# Reshaping a minibinder for Q56419

The target, UniProt Q56419: MEGRTLEEVQEEVFKRHGVLVPKKELEDLAKALEEAGLLLTEKVEARLKEEEEKLKRERPMRLAGLSYPEGEREARAFLEAFRASYPGEGEEARVLLMPHLEPSRVPEVYGAALAALEKTPPPERIYLVGVAHRPLKEKAAALPVPFQTPFGPALPDLPALQALDALLPFELFNTPLAFREEHSLELPLFFLKGRFPEARVLPLLVARRSPELGEALKVVLRDFPGLLVLAVDLSHVGPRFGDTPLTRTLAEEARRRDLGFLERLAEGEPEAALAFLGANPTRIDGVEVVASLLPLLRERKGKVLAHRLDLEAPTLSAVGAGTLVL

The starting binder: SDEEKIRELAEKLAKLAQELAELAAQGEDPEELEKKMEEFIRVVLELYELTKEKNNPEAEYWLEMALELVWEFLDAFREGNVEDAVELLMYIAEAAEMLAEALS

Here is the predicted structure of the unmutated complex.
Amino acid sequence: MEGRTLEEVQEEVFKRHGVLVPKKELEDLAKALEEAGLLLTEKVEARLKEEEEKLKRERPMRLAGLSYPEGEREARAFLEAFRASYPGEGEEARVLLMPHLEPSRVPEVYGAALAALEKTPPPERIYLVGVAHRPLKEKAAALPVPFQTPFGPALPDLPALQALDALLPFELFNTPLAFREEHSLELPLFFLKGRFPEARVLPLLVARRSPELGEALKVVLRDFPGLLVLAVDLSHVGPRFGDTPLTRTLAEEARRRDLGFLERLAEGEPEAALAFLGANPTRIDGVEVVASLLPLLRERKGKVLAHRLDLEAPTLSAVGAGTLVL
Amino acid sequence: SDEEKIRELAEKLAKLAQELAELAAQGEDPEELEKKMEEFIRVVLELYELTKEKNNPEAEYWLEMALELVWEFLDAFREGNVEDAVELLMYIAEAAEMLAEALS
Repeated sequence: MEGRTLEEVQEEVFKRHGVLVPKKELEDLAKALEEAGLLLTEKVEARLKEEEEKLKRERPMRLAGLSYPEGEREARAFLEAFRASYPGEGEEARVLLMPHLEPSRVPEVYGAALAALEKTPPPERIYLVGVAHRPLKEKAAALPVPFQTPFGPALPDLPALQALDALLPFELFNTPLAFREEHSLELPLFFLKGRFPEARVLPLLVARRSPELGEALKVVLRDFPGLLVLAVDLSHVGPRFGDTPLTRTLAEEARRRDLGFLERLAEGEPEAALAFLGANPTRIDGVEVVASLLPLLRERKGKVLAHRLDLEAPTLSAVGAGTLVL
Repeated sequence: SDEEKIRELAEKLAKLAQELAELAAQGEDPEELEKKMEEFIRVVLELYELTKEKNNPEAEYWLEMALELVWEFLDAFREGNVEDAVELLMYIAEAAEMLAEALS
């Protein structure tokens, strides 16, 4: 490793992963970090502490005006446009798997989720289970505060959250900062709150597979019935994810892998779905969520409503998204 | 063993992320910063190659998180968001420490 030039390292990265990190970008980063000085670390730490205190009271919108409209009227029109992008009918869901990928990239996949919600009786509460994109101190976490949306606050189901916390071998309310920018909750919540404005929410994140979470949720769901939502993306392929550049063959394989996984879940066989993935060069974003929630997925049959492998041409990469009702 | 090598690289990644954040705080040696960044990128790629095909789901989770955080860090840099870049280096260091812990 020592003795290679930066250019030699960059060329190896490009050959292996199809991503070039230009020397100028590294030099600009070095200059920017040098200019920031000692006060920057203290400012970041102070900002994080302030934001953590705010998150003990509410979780504000972070993606309004970026991924969805900020105003309520425009947000309702946005929902209707997404529903229209999926021409099919939905089916009633007790469990809904939906993406958290940028909505404009997979509009019909979100439209399929809306179609399922149309067939689903309004629940008293929604168990919204996303994927932690920041470190958690435990295998899973929740944030028991209102989440702001263009449709008003999504209120937490405090009794159900407290019951869940009491059943776990770890403190459930453990990492507020992990929720600050977590799009795997915010993006699905926009759609869910728009369709079920009276439902309370259990906003949950999974970091690492937790069989204890699944067993505890099975108990809590008996006393606090509701809709279970797995807010997960599927295959991650290409150089952005440490793989070779995407080819037509690799894209076809990723699509087949995604559909094979979803179809096994739809057969009520979540262990078989996990085993089907096996050792692969790429990961499915939601594997830890599915592996945690096995007791809630076993023997529950359903249907795959939609799938797209979203191609990201600039990075020669792709992410899969799907909608499954159980 | 392969697990011992992966743990050592994870510890090195955590140290490199911390050093990058501290070099930003000190602002004294741009040549050293460039060398640290180069090594940081190489360690991330080496860890990814070594943990592929392993049956250690927890270690694979933390490596995947670290890789995603590296891409967010580069995006923050391109946008000129130096404060966000430093924050992301702190998260990368934490993910790397958890990777090392998963392998101990």

The binder has 104 residues in four helices. Helices 1 and 2 meet a helical stretch of the target around Leu26 and Leu33, while helices 3 and 4 reach target Arg47, Arg134, Arg208 and Arg283. All structures and binding changes here are computed predictions, unconfirmed by measurement. Below, residues belong to the binder unless marked as the target's.

## The rim of the interface

Lys54 has no steady target contact, and Leu67 rests against target Phe241. Does mutating lysine 54 to methionine and leucine 67 to isoleucine reduce predicted binding?

No, it holds in the model, and the starting design remains the current lead. The pose shifts, but Met54 also lacks a partner and Ile67 still meets target Phe241.

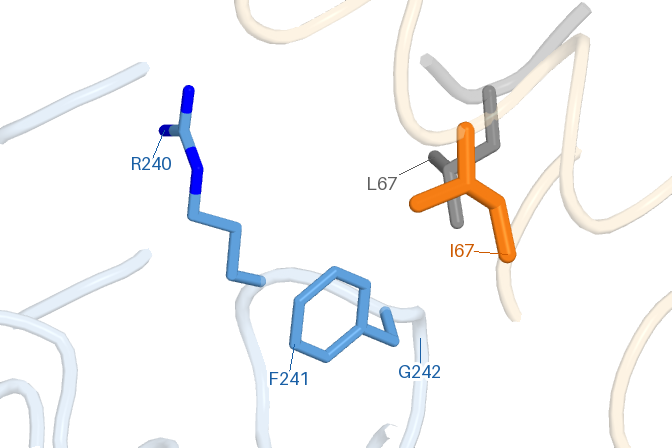
Leucine 67 to isoleucine beside target Arg240, Phe241 and Gly242, with the old side chain gray, the new one orange and target residues blue. Throughout, dashed lines are the polar contacts of just the one model drawn; some don't hold up in repeat predictions, and the text doesn't count them.

Ala25 shares a backbone hydrogen bond with target Leu38. Does alanine 25 to glycine make the binder less effective in the model?

No, it is about equally effective, and the current lead stays. In a shifted pose, Gly25 only grazes target Gly37, Leu38 and Thr41. New packing by Glu38 and Ile41 against target Phe14 may offset the lost bond.

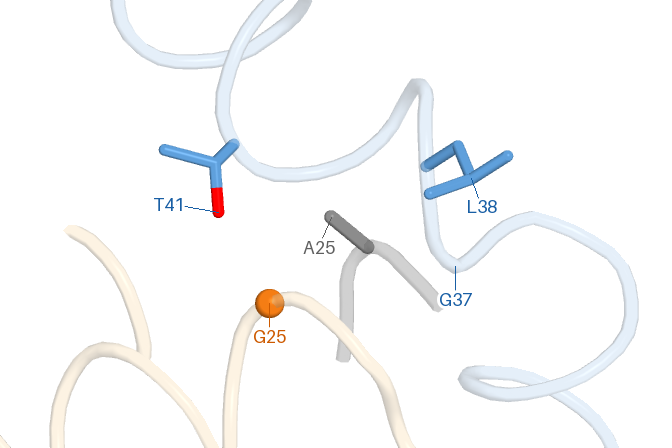
Alanine 25 to glycine near target Gly37, Leu38 and Thr41.

Asp2 makes no lasting contact with the target. Aspartate 2 to methionine: keep or toss?

Either, since predicted binding is essentially unaffected, and the current lead retains aspartate. Met2 finds no partner either, which probably explains the indifference.

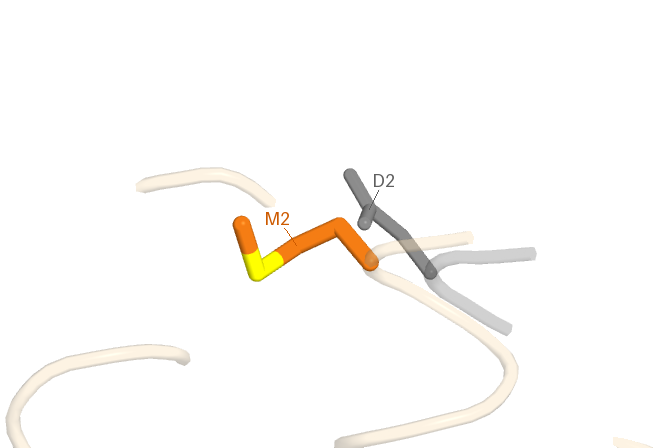
Aspartate 2 to methionine, with no target residue close enough to draw.

## Helix 2 and its surroundings

Glu34 sits near another negative charge, target Glu27. Does glutamate 34 to lysine compromise modelled recognition?

Probably, yes, and the variant is set aside. Lys34 lies against target Glu27, a seemingly attractive pairing, but Leu33 and Met37 lose their packing with target Ala30 and Leu26, respectively. Other contacts form, so the cause is unclear.

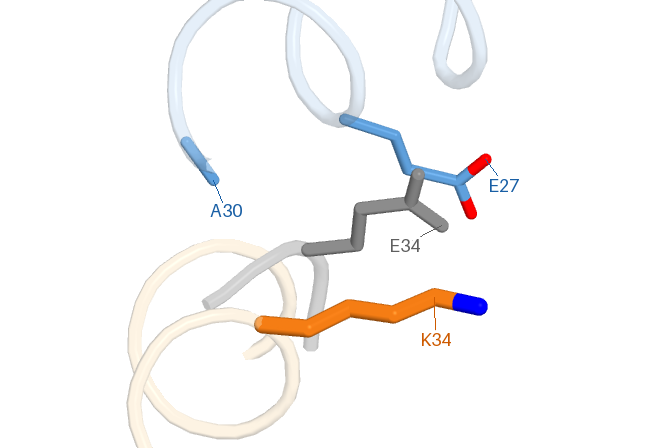
Glutamate 34 to lysine beside target Glu27 and Ala30.

Neither Lys54, in a loop, nor Ala66, in helix 3, steadily touches the target. Should you worry that lysine 54 to methionine with alanine 66 to threonine might wreck binding?

No, the pair is predicted to enhance it, and this variant becomes the current lead. Neither new residue engages the target, but Ala24 gains a backbone hydrogen bond with target Leu38, and Glu38 a salt bridge with target Lys23. The benefit seems indirect and cannot be assigned to either mutation.

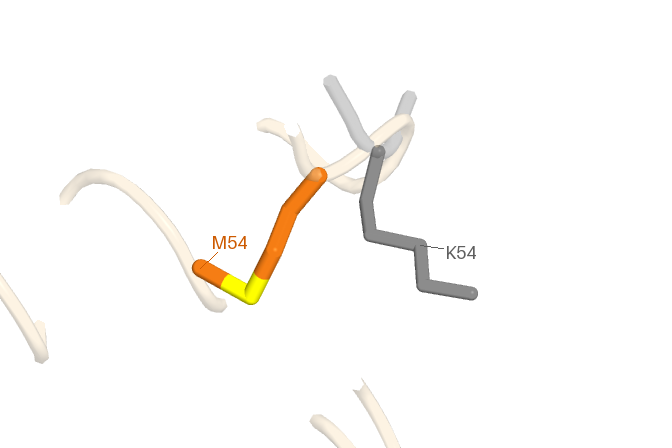
Lysine 54 to methionine, with no target residue within drawing range.

In this lead, Glu34 touches target Ala30 and remains near target Glu27. Does glutamate 34 to lysine reduce predicted binding here?

Yes, sharply, and the variant is dropped. The binder can no longer be placed reliably, so there are no contacts to interpret. Both results suggest that one nearby acid is a poor guide to this position's preferred charge.

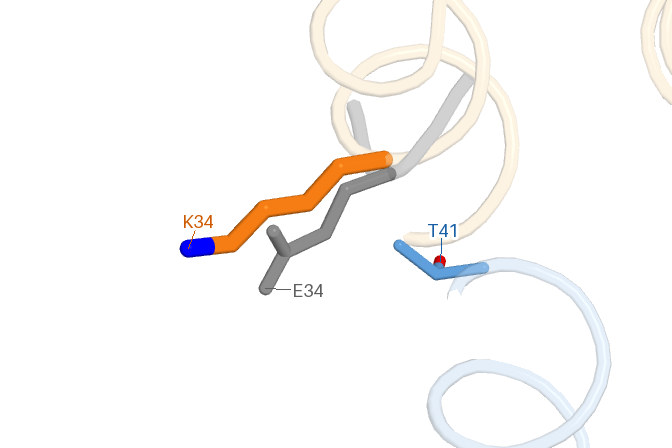
Glutamate 34 to lysine, with the old binder laid onto the new pose and target Thr41 drawn.

Ala25 leans on target Leu38, and Met37 on target Leu29. Does alanine 25 to glycine with methionine 37 to leucine render the binder less effective?

No, it is predicted to be more effective, and both mutations join the current lead. Gly25 forms a backbone hydrogen bond with target Leu39, while Leu37 covers target Leu29 and Ala30. Branched leucine may fit this nonpolar surface better. Glycine alone was neutral in the starting design, but either mutation could contribute here.

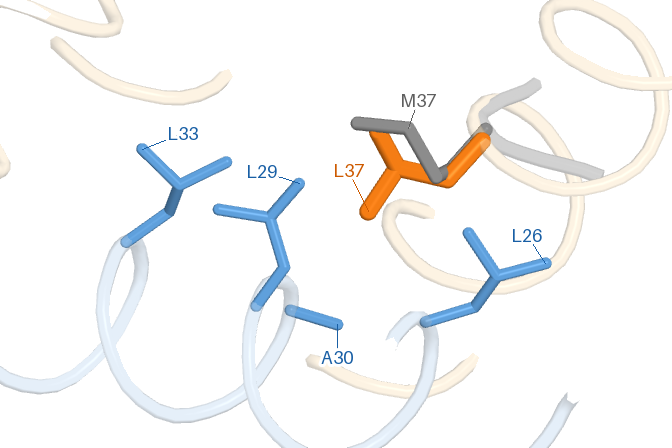
Methionine 37 to leucine among target Leu26, Leu29, Ala30 and Leu33.

## Facing the target's arginines

Glu64 forms a salt bridge with target Arg283, close to the like charge of target Asp285. Glutamate 64 to glutamine: keep or toss?

Toss, because predicted binding worsens greatly. Gln64 hydrogen-bonds to the backbone of target Thr282, the pose shifts, and Glu38 loses target Leu6 and Lys23. The charge may help hold this particular design in position.

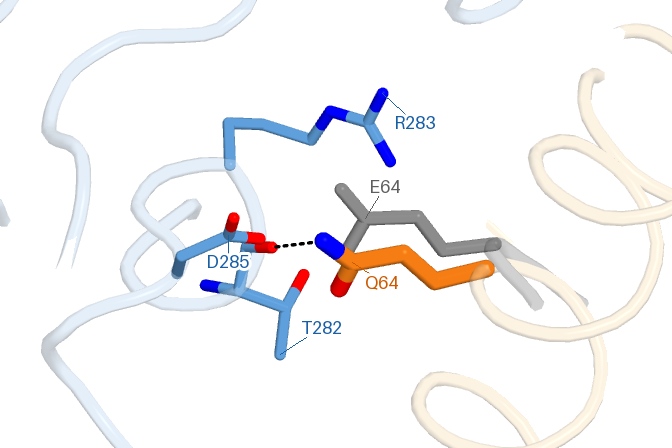
Glutamate 64 to glutamine beside target Thr282, Arg283 and Asp285.

Tyr61 touches target Ala207 and Arg208, and Phe77 touches target Asp28, Leu29 and Ala32. Glu87 pairs with target Arg47 and Arg180 and meets target Leu48. Do tyrosine 61 to leucine, phenylalanine 77 to tyrosine and glutamate 87 to methionine together compromise recognition?

No, predicted recognition is about the same, and the current lead stands. Leu61 moves to target Arg283 and Glu288, Tyr77 hydrogen-bonds to the backbone of target Glu25, and Met87 lies along target Val44, Arg47, Leu48 and Arg180. These contacts may compensate for the lost salt bridges.

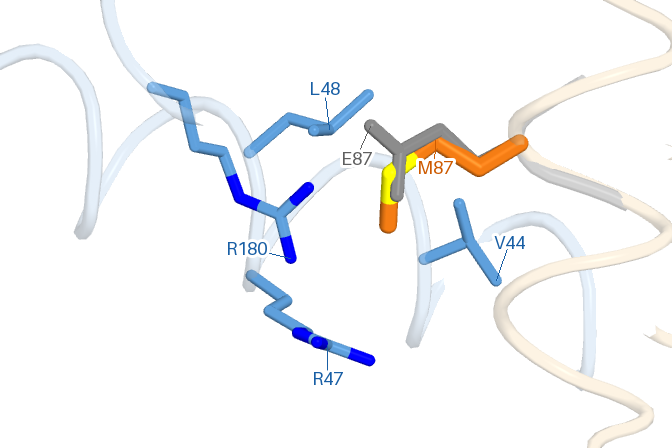
Glutamate 87 to methionine among target Val44, Arg47, Leu48 and Arg180.

Lys52 now has no steady partner, Glu64 pairs with target Arg283, and Met90 rests on target Val44 and Glu45. Should you worry about combining lysine 52 to arginine, glutamate 64 to glutamine and methionine 90 to isoleucine?

Yes, binding is predicted to worsen, so none is kept. Arg52 approaches the like charge of target Arg16, Gln64 trades the salt bridge for a hydrogen bond, and the shorter Ile90 scarcely reaches target Val44, Glu45 and Leu48. Any of these could contribute.

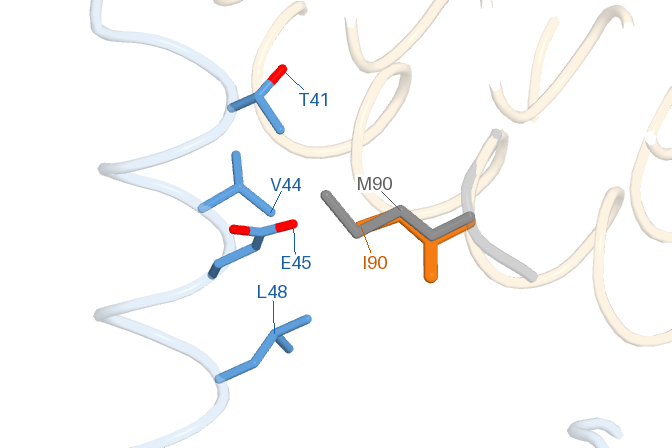
Methionine 90 to isoleucine near target Thr41, Val44, Glu45 and Leu48.

Gln26 just brushes target Leu38, and Met98, in helix 4, has no lasting target contact. Does glutamine 26 to aspartate with methionine 98 to arginine reduce binding?

No, predicted binding rises slightly, making this variant the current lead. Asp26 remains marginal, while Arg98 hydrogen-bonds to the backbone of target Leu136. Repulsion from target Arg208 may limit the gain, although neither mutation is tested alone.

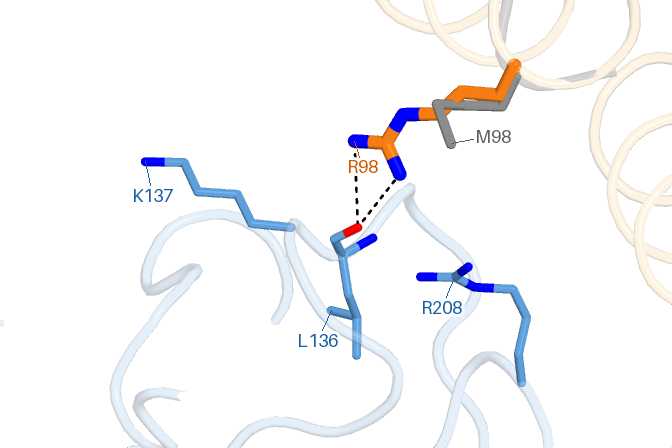
Methionine 98 to arginine beside target Leu136, Lys137 and Arg208.

## Along helices 2 and 3

Gly27 skims target Leu38, Glu46 meets target Val9, and Trp62 covers target Pro135 and Arg208. Do glycine 27 to tyrosine, glutamate 46 to isoleucine and tryptophan 62 to tyrosine render the binder less effective?

Yes, it is predicted to be less effective, and the variant is discarded. Tyr27 hardly reaches target Glu34, Ile46 moves to target Gln10 and Val13, and Tyr62 keeps target Arg208 but loses target Pro135. The smaller ring is one plausible cause among several.

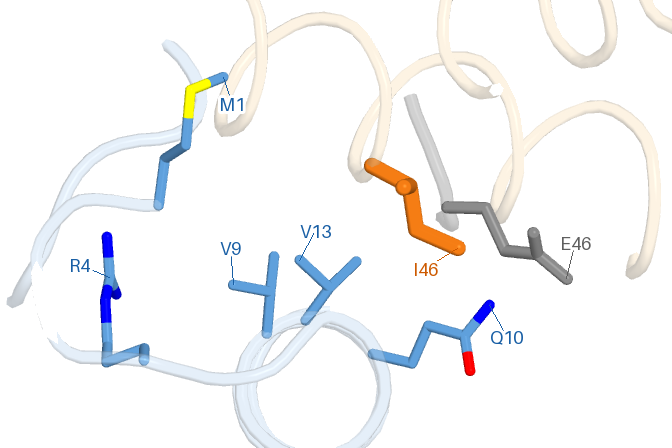
Glutamate 46 to isoleucine near target Val9, Gln10 and Val13.

Lys52 still lacks a steady partner, and Glu64 still pairs with target Arg283. Lysine 52 to arginine with glutamate 64 to glutamine: keep or toss?

Toss, as computed binding is far worse. No dependable pose emerges. Losing the salt bridge may matter again, but there are no contacts to confirm that.

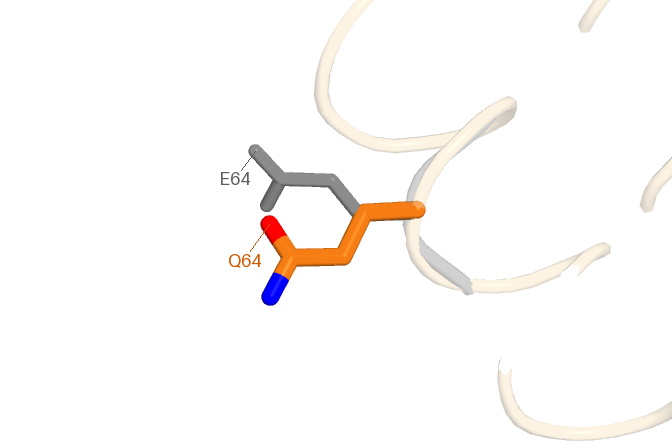
Glutamate 64 to glutamine, with the old binder laid onto the new pose and no target residue near enough to draw.

Leu67 has no steady target contact in the current lead. Does leucine 67 to isoleucine compromise modelled recognition?

Yes, slightly, so leucine stays. Ile67 gains contact with target Phe241 and Gly242, while Ile41 and Arg42 lose target Leu6. Isoleucine suits helices less well, a small cost that may have been masked when it accompanied Met54 in the first variant.

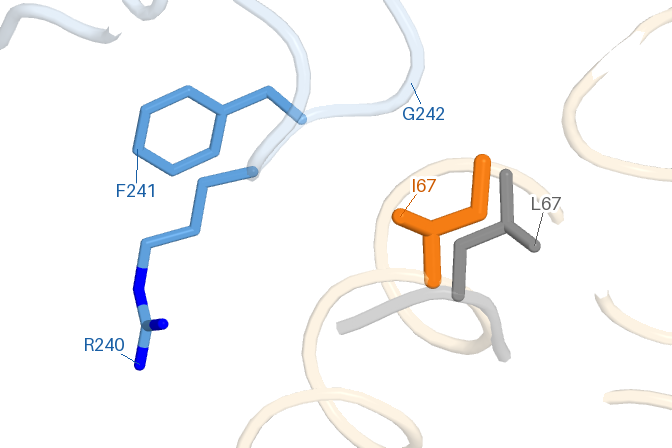
Leucine 67 to isoleucine beside target Arg240, Phe241 and Gly242.

Leu33 nestles against target Ala30, Leu33 and Glu34, while Glu64 bridges to target Arg283. Should you worry that leucine 33 to isoleucine with glutamate 64 to glutamine might wreck binding?

No, predicted binding seems unchanged, and the current lead stays. Ile33 keeps the same partners, and Gln64 settles against target Phe241, hydrogen-bonding to its backbone. That alternative may replace the salt bridge, though the contacts do not explain why glutamine is tolerated only in this variant.

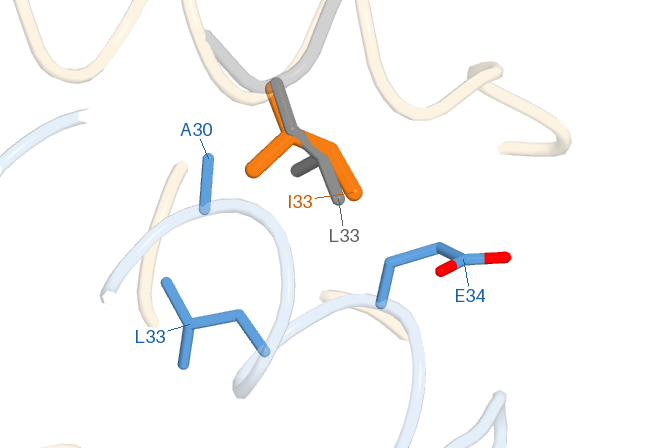
Leucine 33 to isoleucine against target Ala30, Leu33 and Glu34.

## The whole interface

The best design overall: SDEEKIRELAEKLAKLAQELAELAGDGEDPEELEKKLEEFIRVVLELYELTKEMNNPEAEYWLEMTLELVWEFLDAFREGNVEDAVELLMYIAEAAERLAEALS

It carries alanine 25 to glycine, glutamine 26 to aspartate, methionine 37 to leucine, lysine 54 to methionine, alanine 66 to threonine and methionine 98 to arginine. Its interface is modelled with confidence, and it is predicted to bind far better than the start.

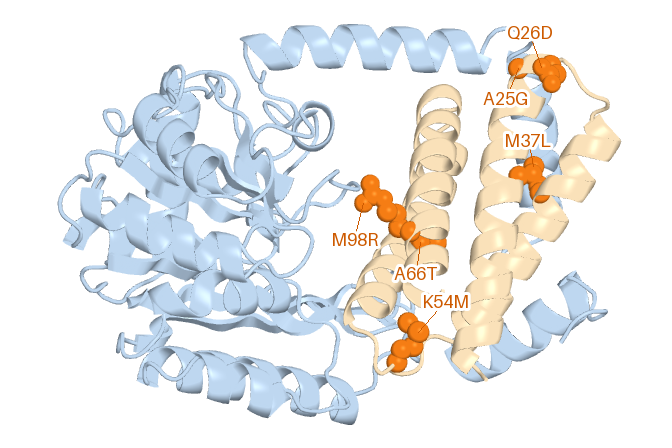
The final complex, with the target pale blue, the binder pale orange and side chains that differ from the start as orange spheres.

The predictions favor a nonpolar face on helix 2, with Leu33, Leu37, Ile41 and Leu45 against the target's N-terminal helices. Trp62, Met65 and Tyr91 supply bulky side chains around target Pro135. Acids meet the target's arginines: Glu58 pairs with target Arg208, Glu64 and Glu68 with target Arg283, and Glu72 with target Arg134. Many of these positions are never mutated, so their roles are inferred from contacts alone.

The predictions also favor Gly25 with Leu37, Met54 with Thr66 and, slightly, Asp26 with Arg98, each as a pair. Position 87 accepts methionine in one combination. They argue against lysine at 34, mildly against isoleucine at 67, and against glutamine at 64, which accompanies a loss in every setting but one.